# Fitting a minibinder to acyl carrier protein

The target is an acyl carrier protein from Alphaproteobacteria, one of the small proteins that hold growing fatty acid chains. The binding site spans helices and neighboring loops, mixing hydrophobic side chains with many acidic ones.

The target sequence: MASVKEIVLGAIKDINEDLDMEQFANPTDETPLYGDESELDSLSLVMLVGETEARINDEFDKAIVIASEKAMSMRNSPFRSIGALVEFIEGELAEA

The starting binder, 64 residues with three helices: MLSREEREDAYLRAYAKKREAIRAMYRRYKRRRSRAGRGERPELLAEFRRELRAFIERLIEAEQ

Folding the sequences together gives this model.
């Protein structure tokens, strides 16, 4: 069973396969996903979120929603970095 | 003109609103990519991105 972080990194690798963004060459928890420091444009962010959502739900046999009203209303965005996204997803899975 | 962060938020909200439609578009792209040769993949990606962007932009405009 893959960890949430492994799944997020796998989704990033898939999205980046034809885009070859430098920020994902050696990703860390601090690697940005959202905002001015990220090479992801808005469309690529949607693609990443969609791919991650599908993989998480398939791996854990769940129906969690990553792009949700809860996520969008958070003061500290879960989309700001890899680490933030992983923590958010882990929290959603624990509540499911 | 939306800021980068405003556009990111608008795109994510559009995805949330039409999740199943966007996922169907993405699955279709994934199937086409899996059957394609490596030389064909950049054009398939560009086509998918144009289609998805157009879909999302229409949703954003409709909320105006």
């Amino acid at each position: 069973m893959a960890s949430v972080k492994e799944i997020v990194l796998g989704a990033i690798k898939d999205i980046n396969e034809d885009l070859d963004m430098e920020q994902f060459a050696n990703p860390t928890d601090e690697t940005p996903l959202y905002g001015d420091e990220s090479e992801l444009d808005s469309l690529s962010l949607v693609m990443l979120v969609g791919e991650t959502e599908a993989r998480i739900n398939d791996e854990f046999d769940k129906a969690i929603v990553i792009a949700s009203e809860k996520a969008m209303s958070m003061r500290n965005s879960p989309f700001r970095s890899i680490g933030a996204l992983v923590e958010f997803i882990e929290g959603e899975l624990a509540e499911a | 003109m939306l800021s980068r962060e405003e556009r990111e938020d608008a795109y994510l909200r559009a995805y949330a609103k039409k999740r199943e439609a966007i996922r169907a578009m993405y699955r279709r792209y994934k199937r086409r990519r899996s059957r394609a040769g490596r030389g064909e993949r950049p054009e398939l990606l560009a086509e998918f991105r144009r289609e998805l962007r157009a879909f999302i932009e229409r949703l954003i405009e409709a909320e105006q």

All structures and binding effects here are computed, not measured, and may be mistaken. Each round mutates the current lead, meaning the best binder so far, and only improvements carry forward.

## The hydrophobic patch and its surroundings

Should L12A count as a downgrade? Yes, a large one in predicted binding. On helix 1, binder Leu12 nestles among target Leu45, Val46, Val49, Met72 and Phe79. Alanine reaches only Met72, and binder Arg4 and Glu8 lose hydrogen bonds to a target loop. The leucine probably anchors the helix by filling this patch, and it stays.

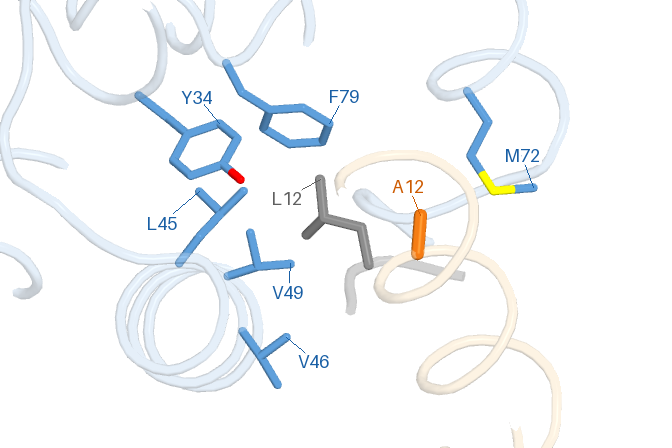
L12A, with the old side chain in gray, the new in orange, and target residues including Val49, Met72 and Phe79 in blue. Here and below, any dashes link polar atoms that lie close in one sampled model; a bond that most other predictions lack is treated as absent in the text.

Is I56F a good idea or a bad one? A bad one, as modelled binding drops. On helix 3, binder Ile56 rests against target Val46. Phenylalanine adds target Leu43, while binder Asp9 loses its hydrogen bond to target Tyr34. The ring may be an awkward fit, though the contacts offer no clear explanation.

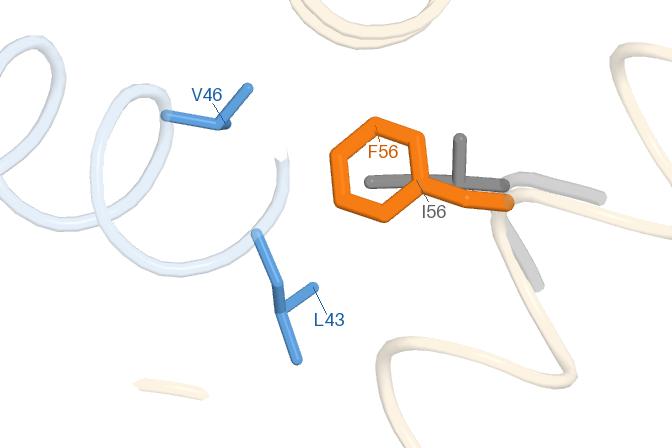
I56F beside target Leu43 and Val46.

Would R19V with L45M make a stronger or weaker binder? Weaker, by prediction. On helix 2, binder Arg19 forms a salt bridge with target Glu53 and touches Val65, and valine gives up both. On helix 3, the new methionine trades target Leu19 for Asp18 and Met47. Losing the charge pair is a plausible cause, but neither mutation is tested alone.

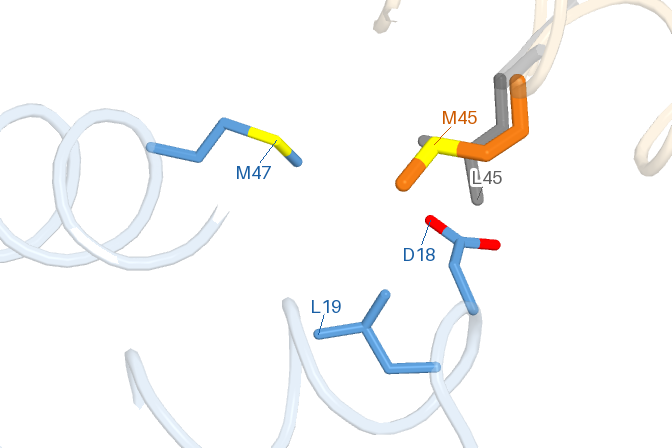
L45M with target Asp18, Leu19 and Met47.

How does A16G look for binding? Unremarkable, with little change expected. Alanine and glycine both just graze target Ala67 from helix 1, so the missing methyl group seems to matter little. The starting design remains the current lead.

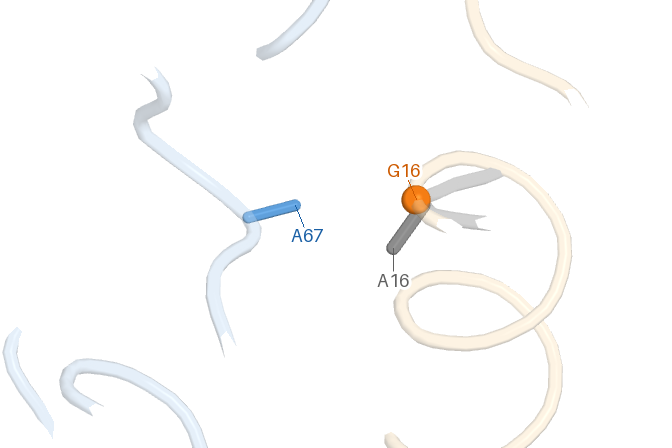
A16G near target Ala67.

Does F48L damage binding? No, predicted binding improves. Binder Phe48 on helix 3 lies against target Met47, which leucine hardly reaches. Contacts with target Tyr34 and Val46 also disappear elsewhere, so the contacts don't explain the gain. F48L joins the current lead.

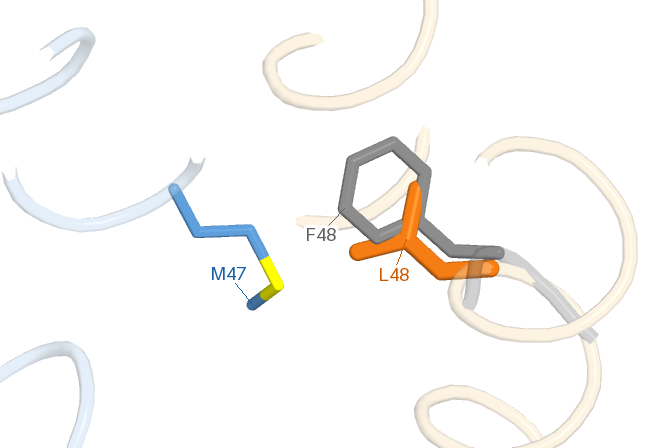
F48L next to target Met47.

## The target's Tyr34 loop and acidic edge

Is E8M with Y29F better, worse or a tie? Better, in the prediction. On helix 1, binder Glu8 touches target Tyr34, Ser42 and Leu45 and hydrogen-bonds to the Gly35 backbone. Methionine gives up that bond and sits among target Tyr34, Leu45 and Phe79, a natural setting for a nonpolar side chain. On helix 2, binder Phe29 meets target Asp18 more fully than tyrosine does. Either mutation could be responsible, and both carry forward.

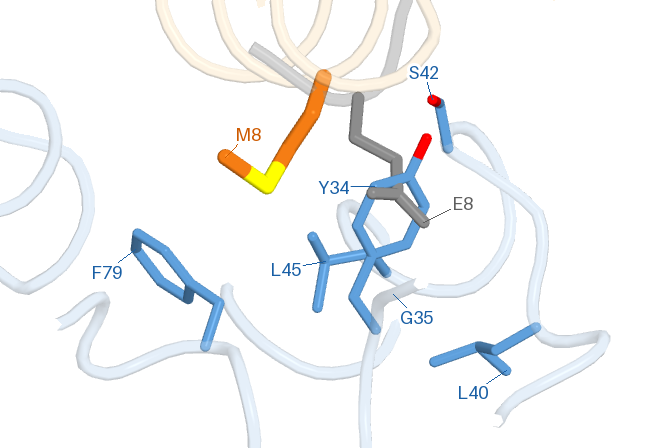
E8M among target Tyr34, Gly35, Ser42, Leu45 and Phe79.

Is D9Y with R33N a step down from the current lead? No, it is computed to be a sideways move. Binder position 9 touches target Met72 either way. Binder Arg33 trades salt bridges with target Asp14, Glu17 and Asp18 for asparagine's hydrogen bond to Asp18. New bridges, from binder Lys30 to target Asp18 and binder Arg23 to target Glu51, may compensate. Neither mutation is kept.

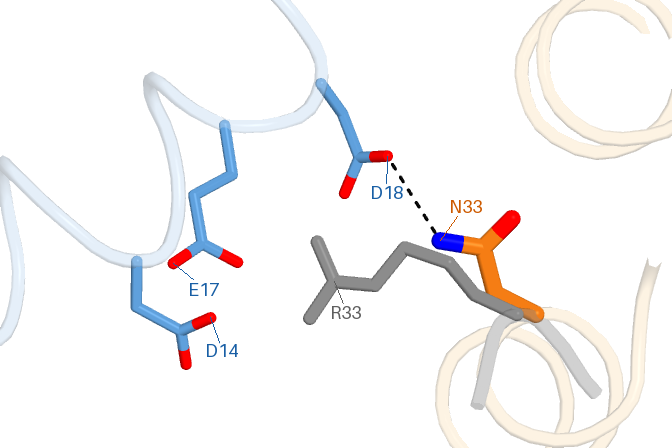
R33N facing target Asp14, Glu17 and Asp18.

What about L45F, good idea or bad? Good, since predicted affinity rises. In the current lead, binder Leu45 touches only target Asp18, whereas phenylalanine also reaches Leu19 and Met47. Binder Arg41 regains a salt bridge with target Asp18 as well. The larger ring appears to cover hydrophobic surface that leucine leaves open, and it enters the current lead.

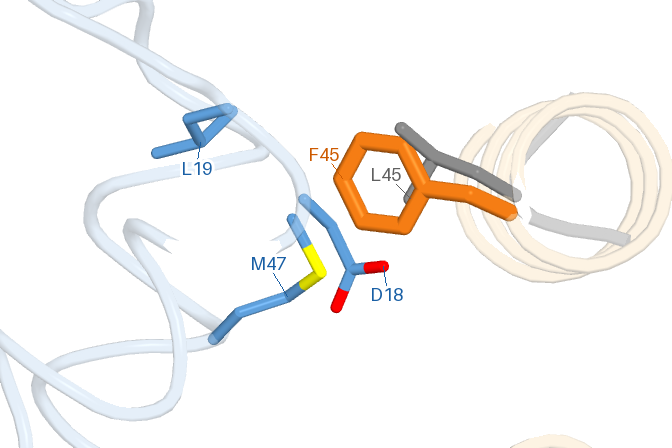
L45F with target Asp18, Leu19 and Met47.

Would D9N leave the binder stronger or weaker? Neither, as modelled binding is comparable. Binder Asp9 only brushes target Met72, and neutral asparagine settles against it, while binder Arg7 loses touch with target Ser42. The charge here seems unimportant, and aspartate stays.

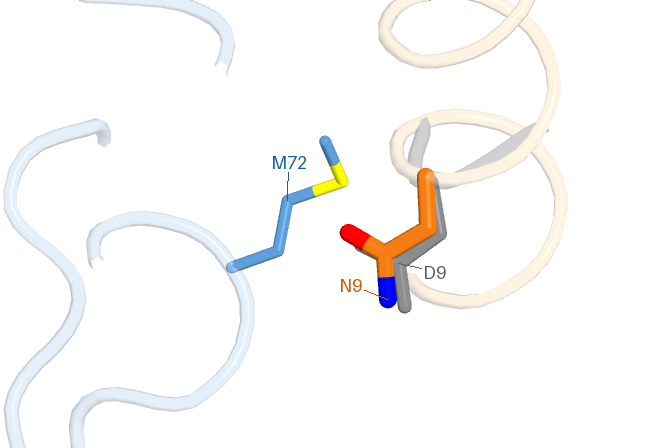
D9N beside target Met72.

How do R4E and F45Y look together? Predicted binding is essentially unchanged. Binder Arg4 hydrogen-bonds to the backbone of target Gly35, Ser38 and Leu40. Glutamate loses these bonds, keeping only a main-chain bond to target Tyr34. Binder Tyr45 covers the same residues as phenylalanine, and binder Tyr26 gains a hydrogen bond to target Asp14. The loop bonds may be dispensable, or their loss offset. The pair is set aside.

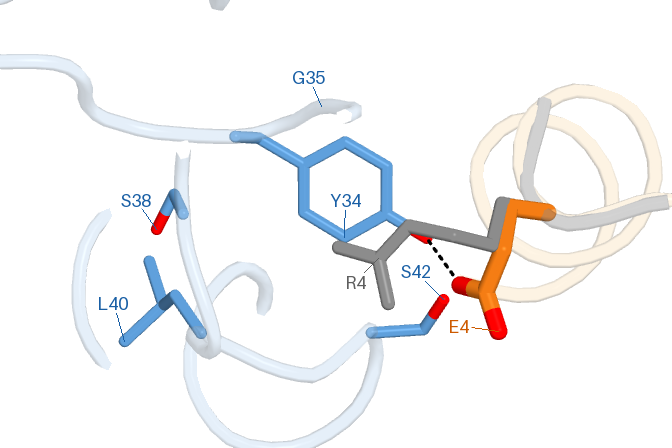
R4E by target Tyr34, Gly35, Ser38 and Leu40.

## Along the target's Val46 helix and the adjoining loop

Does Y15K harm binding? It does, and the predicted loss is large. From helix 1, binder Tyr15 lies across target Val46, Val49, Gly50, Glu53 and Ala67, and hydrogen-bonds to Glu53. Lysine might seem a good partner for that glutamate, yet it makes no lasting contact with the target. This surface apparently suits a broad ring with a polar tip, so tyrosine stays.

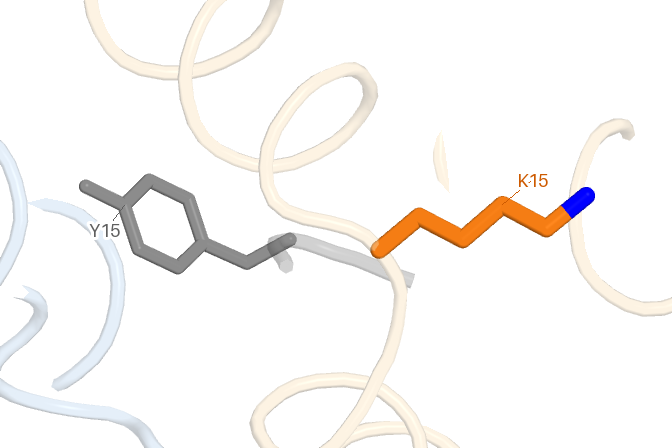
Y15K, with the old binder overlaid on the new pose and no target residue near enough to draw.

Where does R4K with F29M land: better, worse or tied? Worse, according to the prediction. Binder Lys4 keeps most of arginine's loop contacts but misses the backbone of target Leu40. Binder Met29 drifts out of contact where phenylalanine leans on target Asp18. Packing against target Val46 and Val49 also thins elsewhere, and the pair is dropped.

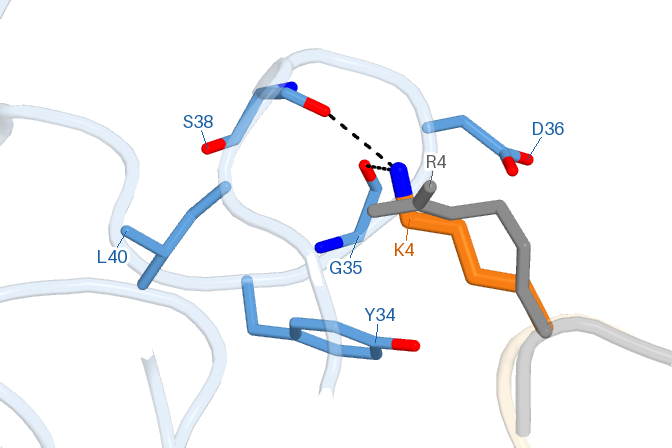
R4K, made alongside F29M, with target Tyr34, Gly35, Ser38 and Leu40.

Is R4K alone a downgrade? No, expected binding is about level. Lysine makes the same loop contacts as in the previous round, which points to F29M as the likely source of that loss. Binder position 29 seems to benefit from a ring against target Asp18. The current lead keeps Arg4.

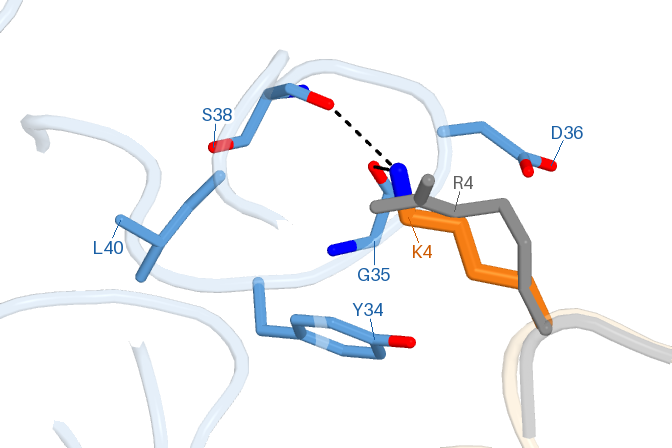
R4K alone, with target Tyr34, Gly35, Ser38 and Leu40.

Is Y11W with L52M a good move or a bad one? Neither, really, as computed binding holds steady. Binder Tyr11 touches target Ser42, Leu43 and Val46. Tryptophan lets go of Val46, which binder Leu12 picks up. Binder Met52 meets target Leu43 and Met47 just as leucine does. Similar hydrophobic coverage may explain the tie, and neither mutation is kept.

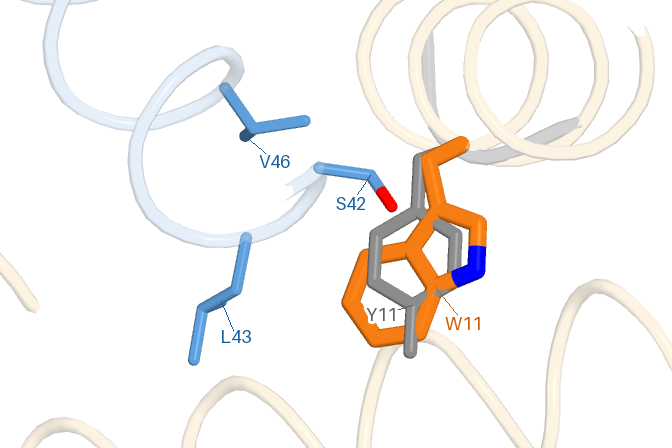
Y11W with target Ser42, Leu43 and Val46.

Would Y26R with L52F strengthen or weaken the binder? The prediction is much weaker binding. Binder position 26 leaves target Met47 to touch Ile15 and form salt bridges with Asp14 and Glu51. Binder Phe52 adds target Val46 to leucine's contacts. However, binder Ile56 loses Val46, and binder Arg41 loses its bridges to target Glu17 and Asp18. The new ring may disturb helix 3, though the pair leaves the cause uncertain.

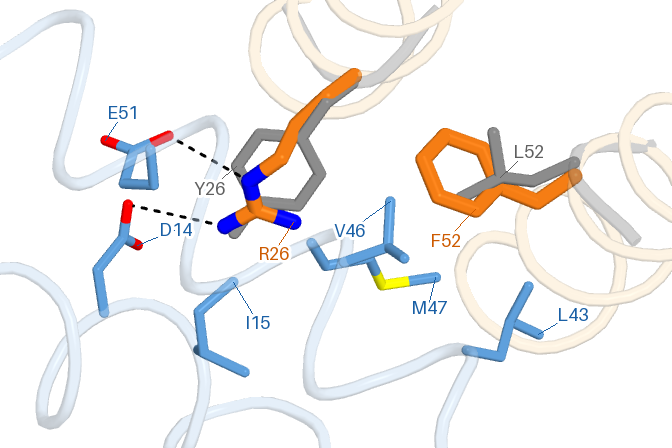
Y26R and L52F with target Asp14, Ile15, Leu43, Val46, Met47 and Glu51.

How does Y26K look? Much the same in predicted binding, so binder Tyr26 stays. Lysine exchanges the ring's contact with target Met47 for a salt bridge to Glu51. A positive charge is thus tolerated here, casting some suspicion on L52F in the previous round, although lysine is an imperfect stand-in for arginine.

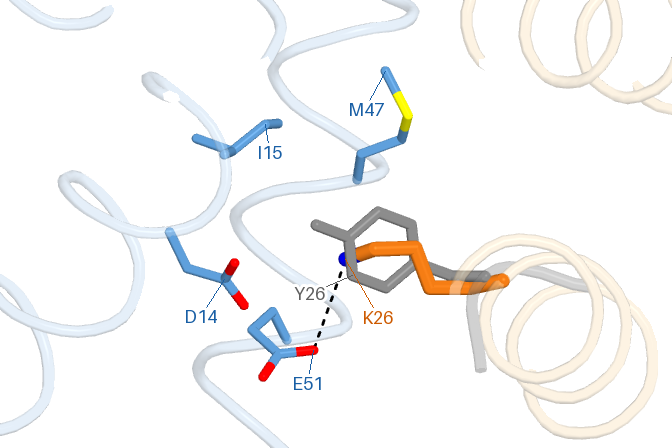
Y26K among target Asp14, Ile15, Met47 and Glu51.

Does M8Q hurt binding? Yes, modelled binding suffers. Glutamine adds hydrogen bonds to the backbone of target Gly35 and Leu40 but loses methionine's contact with Phe79. The original glutamate also bonds to this loop and misses Phe79. Nonpolar packing seems worth more here, perhaps because polar groups must shed water to enter. Binder Met8 stays.

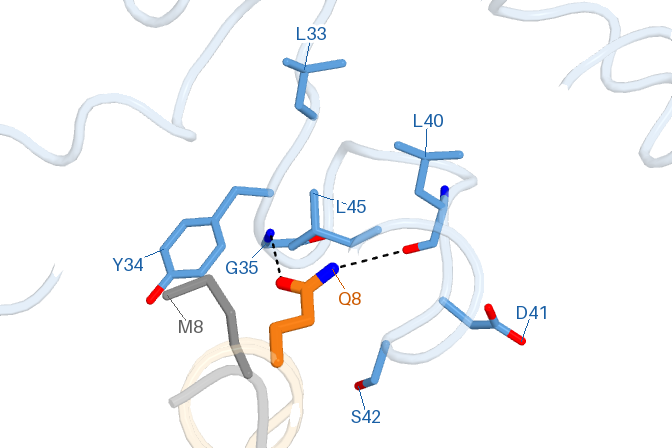
M8Q with target Tyr34, Gly35, Leu40, Ser42 and Leu45.

## The whole interface

The best design combines E8M, Y29F, L45F and F48L. It is predicted to bind far better than the start, and its interface is modelled with confidence.

Its sequence: MLSREERMDAYLRAYAKKREAIRAMYRRFKRRRSRAGRGERPELFAELRRELRAFIERLIEAEQ

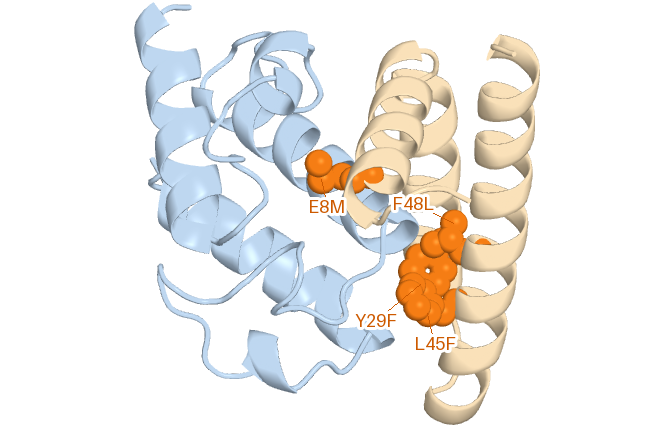
The complete complex, with the target in pale blue, the binder in pale orange and the side chains changed from the start as orange spheres.

The predictions favor a binder anchored through helix 1. Binder Leu12 fills the patch around target Val49, Met72 and Phe79, while binder Tyr15 covers the neighboring helix surface and bonds to target Glu53. At binder position 8, nonpolar methionine is preferred to glutamine.

On the other helices, they favor rings at binder position 45, spanning target Asp18, Leu19 and Met47, and probably at binder position 29. Leucine beats phenylalanine at binder position 48. Basic side chains complement the target's acidic residues, and binder Arg19 looks worth keeping opposite target Glu53. Binder positions 4, 9, 16 and 26 each tolerate at least some change.

The predictions argue against shrinking binder Leu12, replacing Tyr15 with lysine, or placing phenylalanine at positions 48, 56 and possibly 52. Extra contacts alone are a poor guide, since designs that gain hydrogen bonds, salt bridges or packing at one position can still be predicted to bind worse.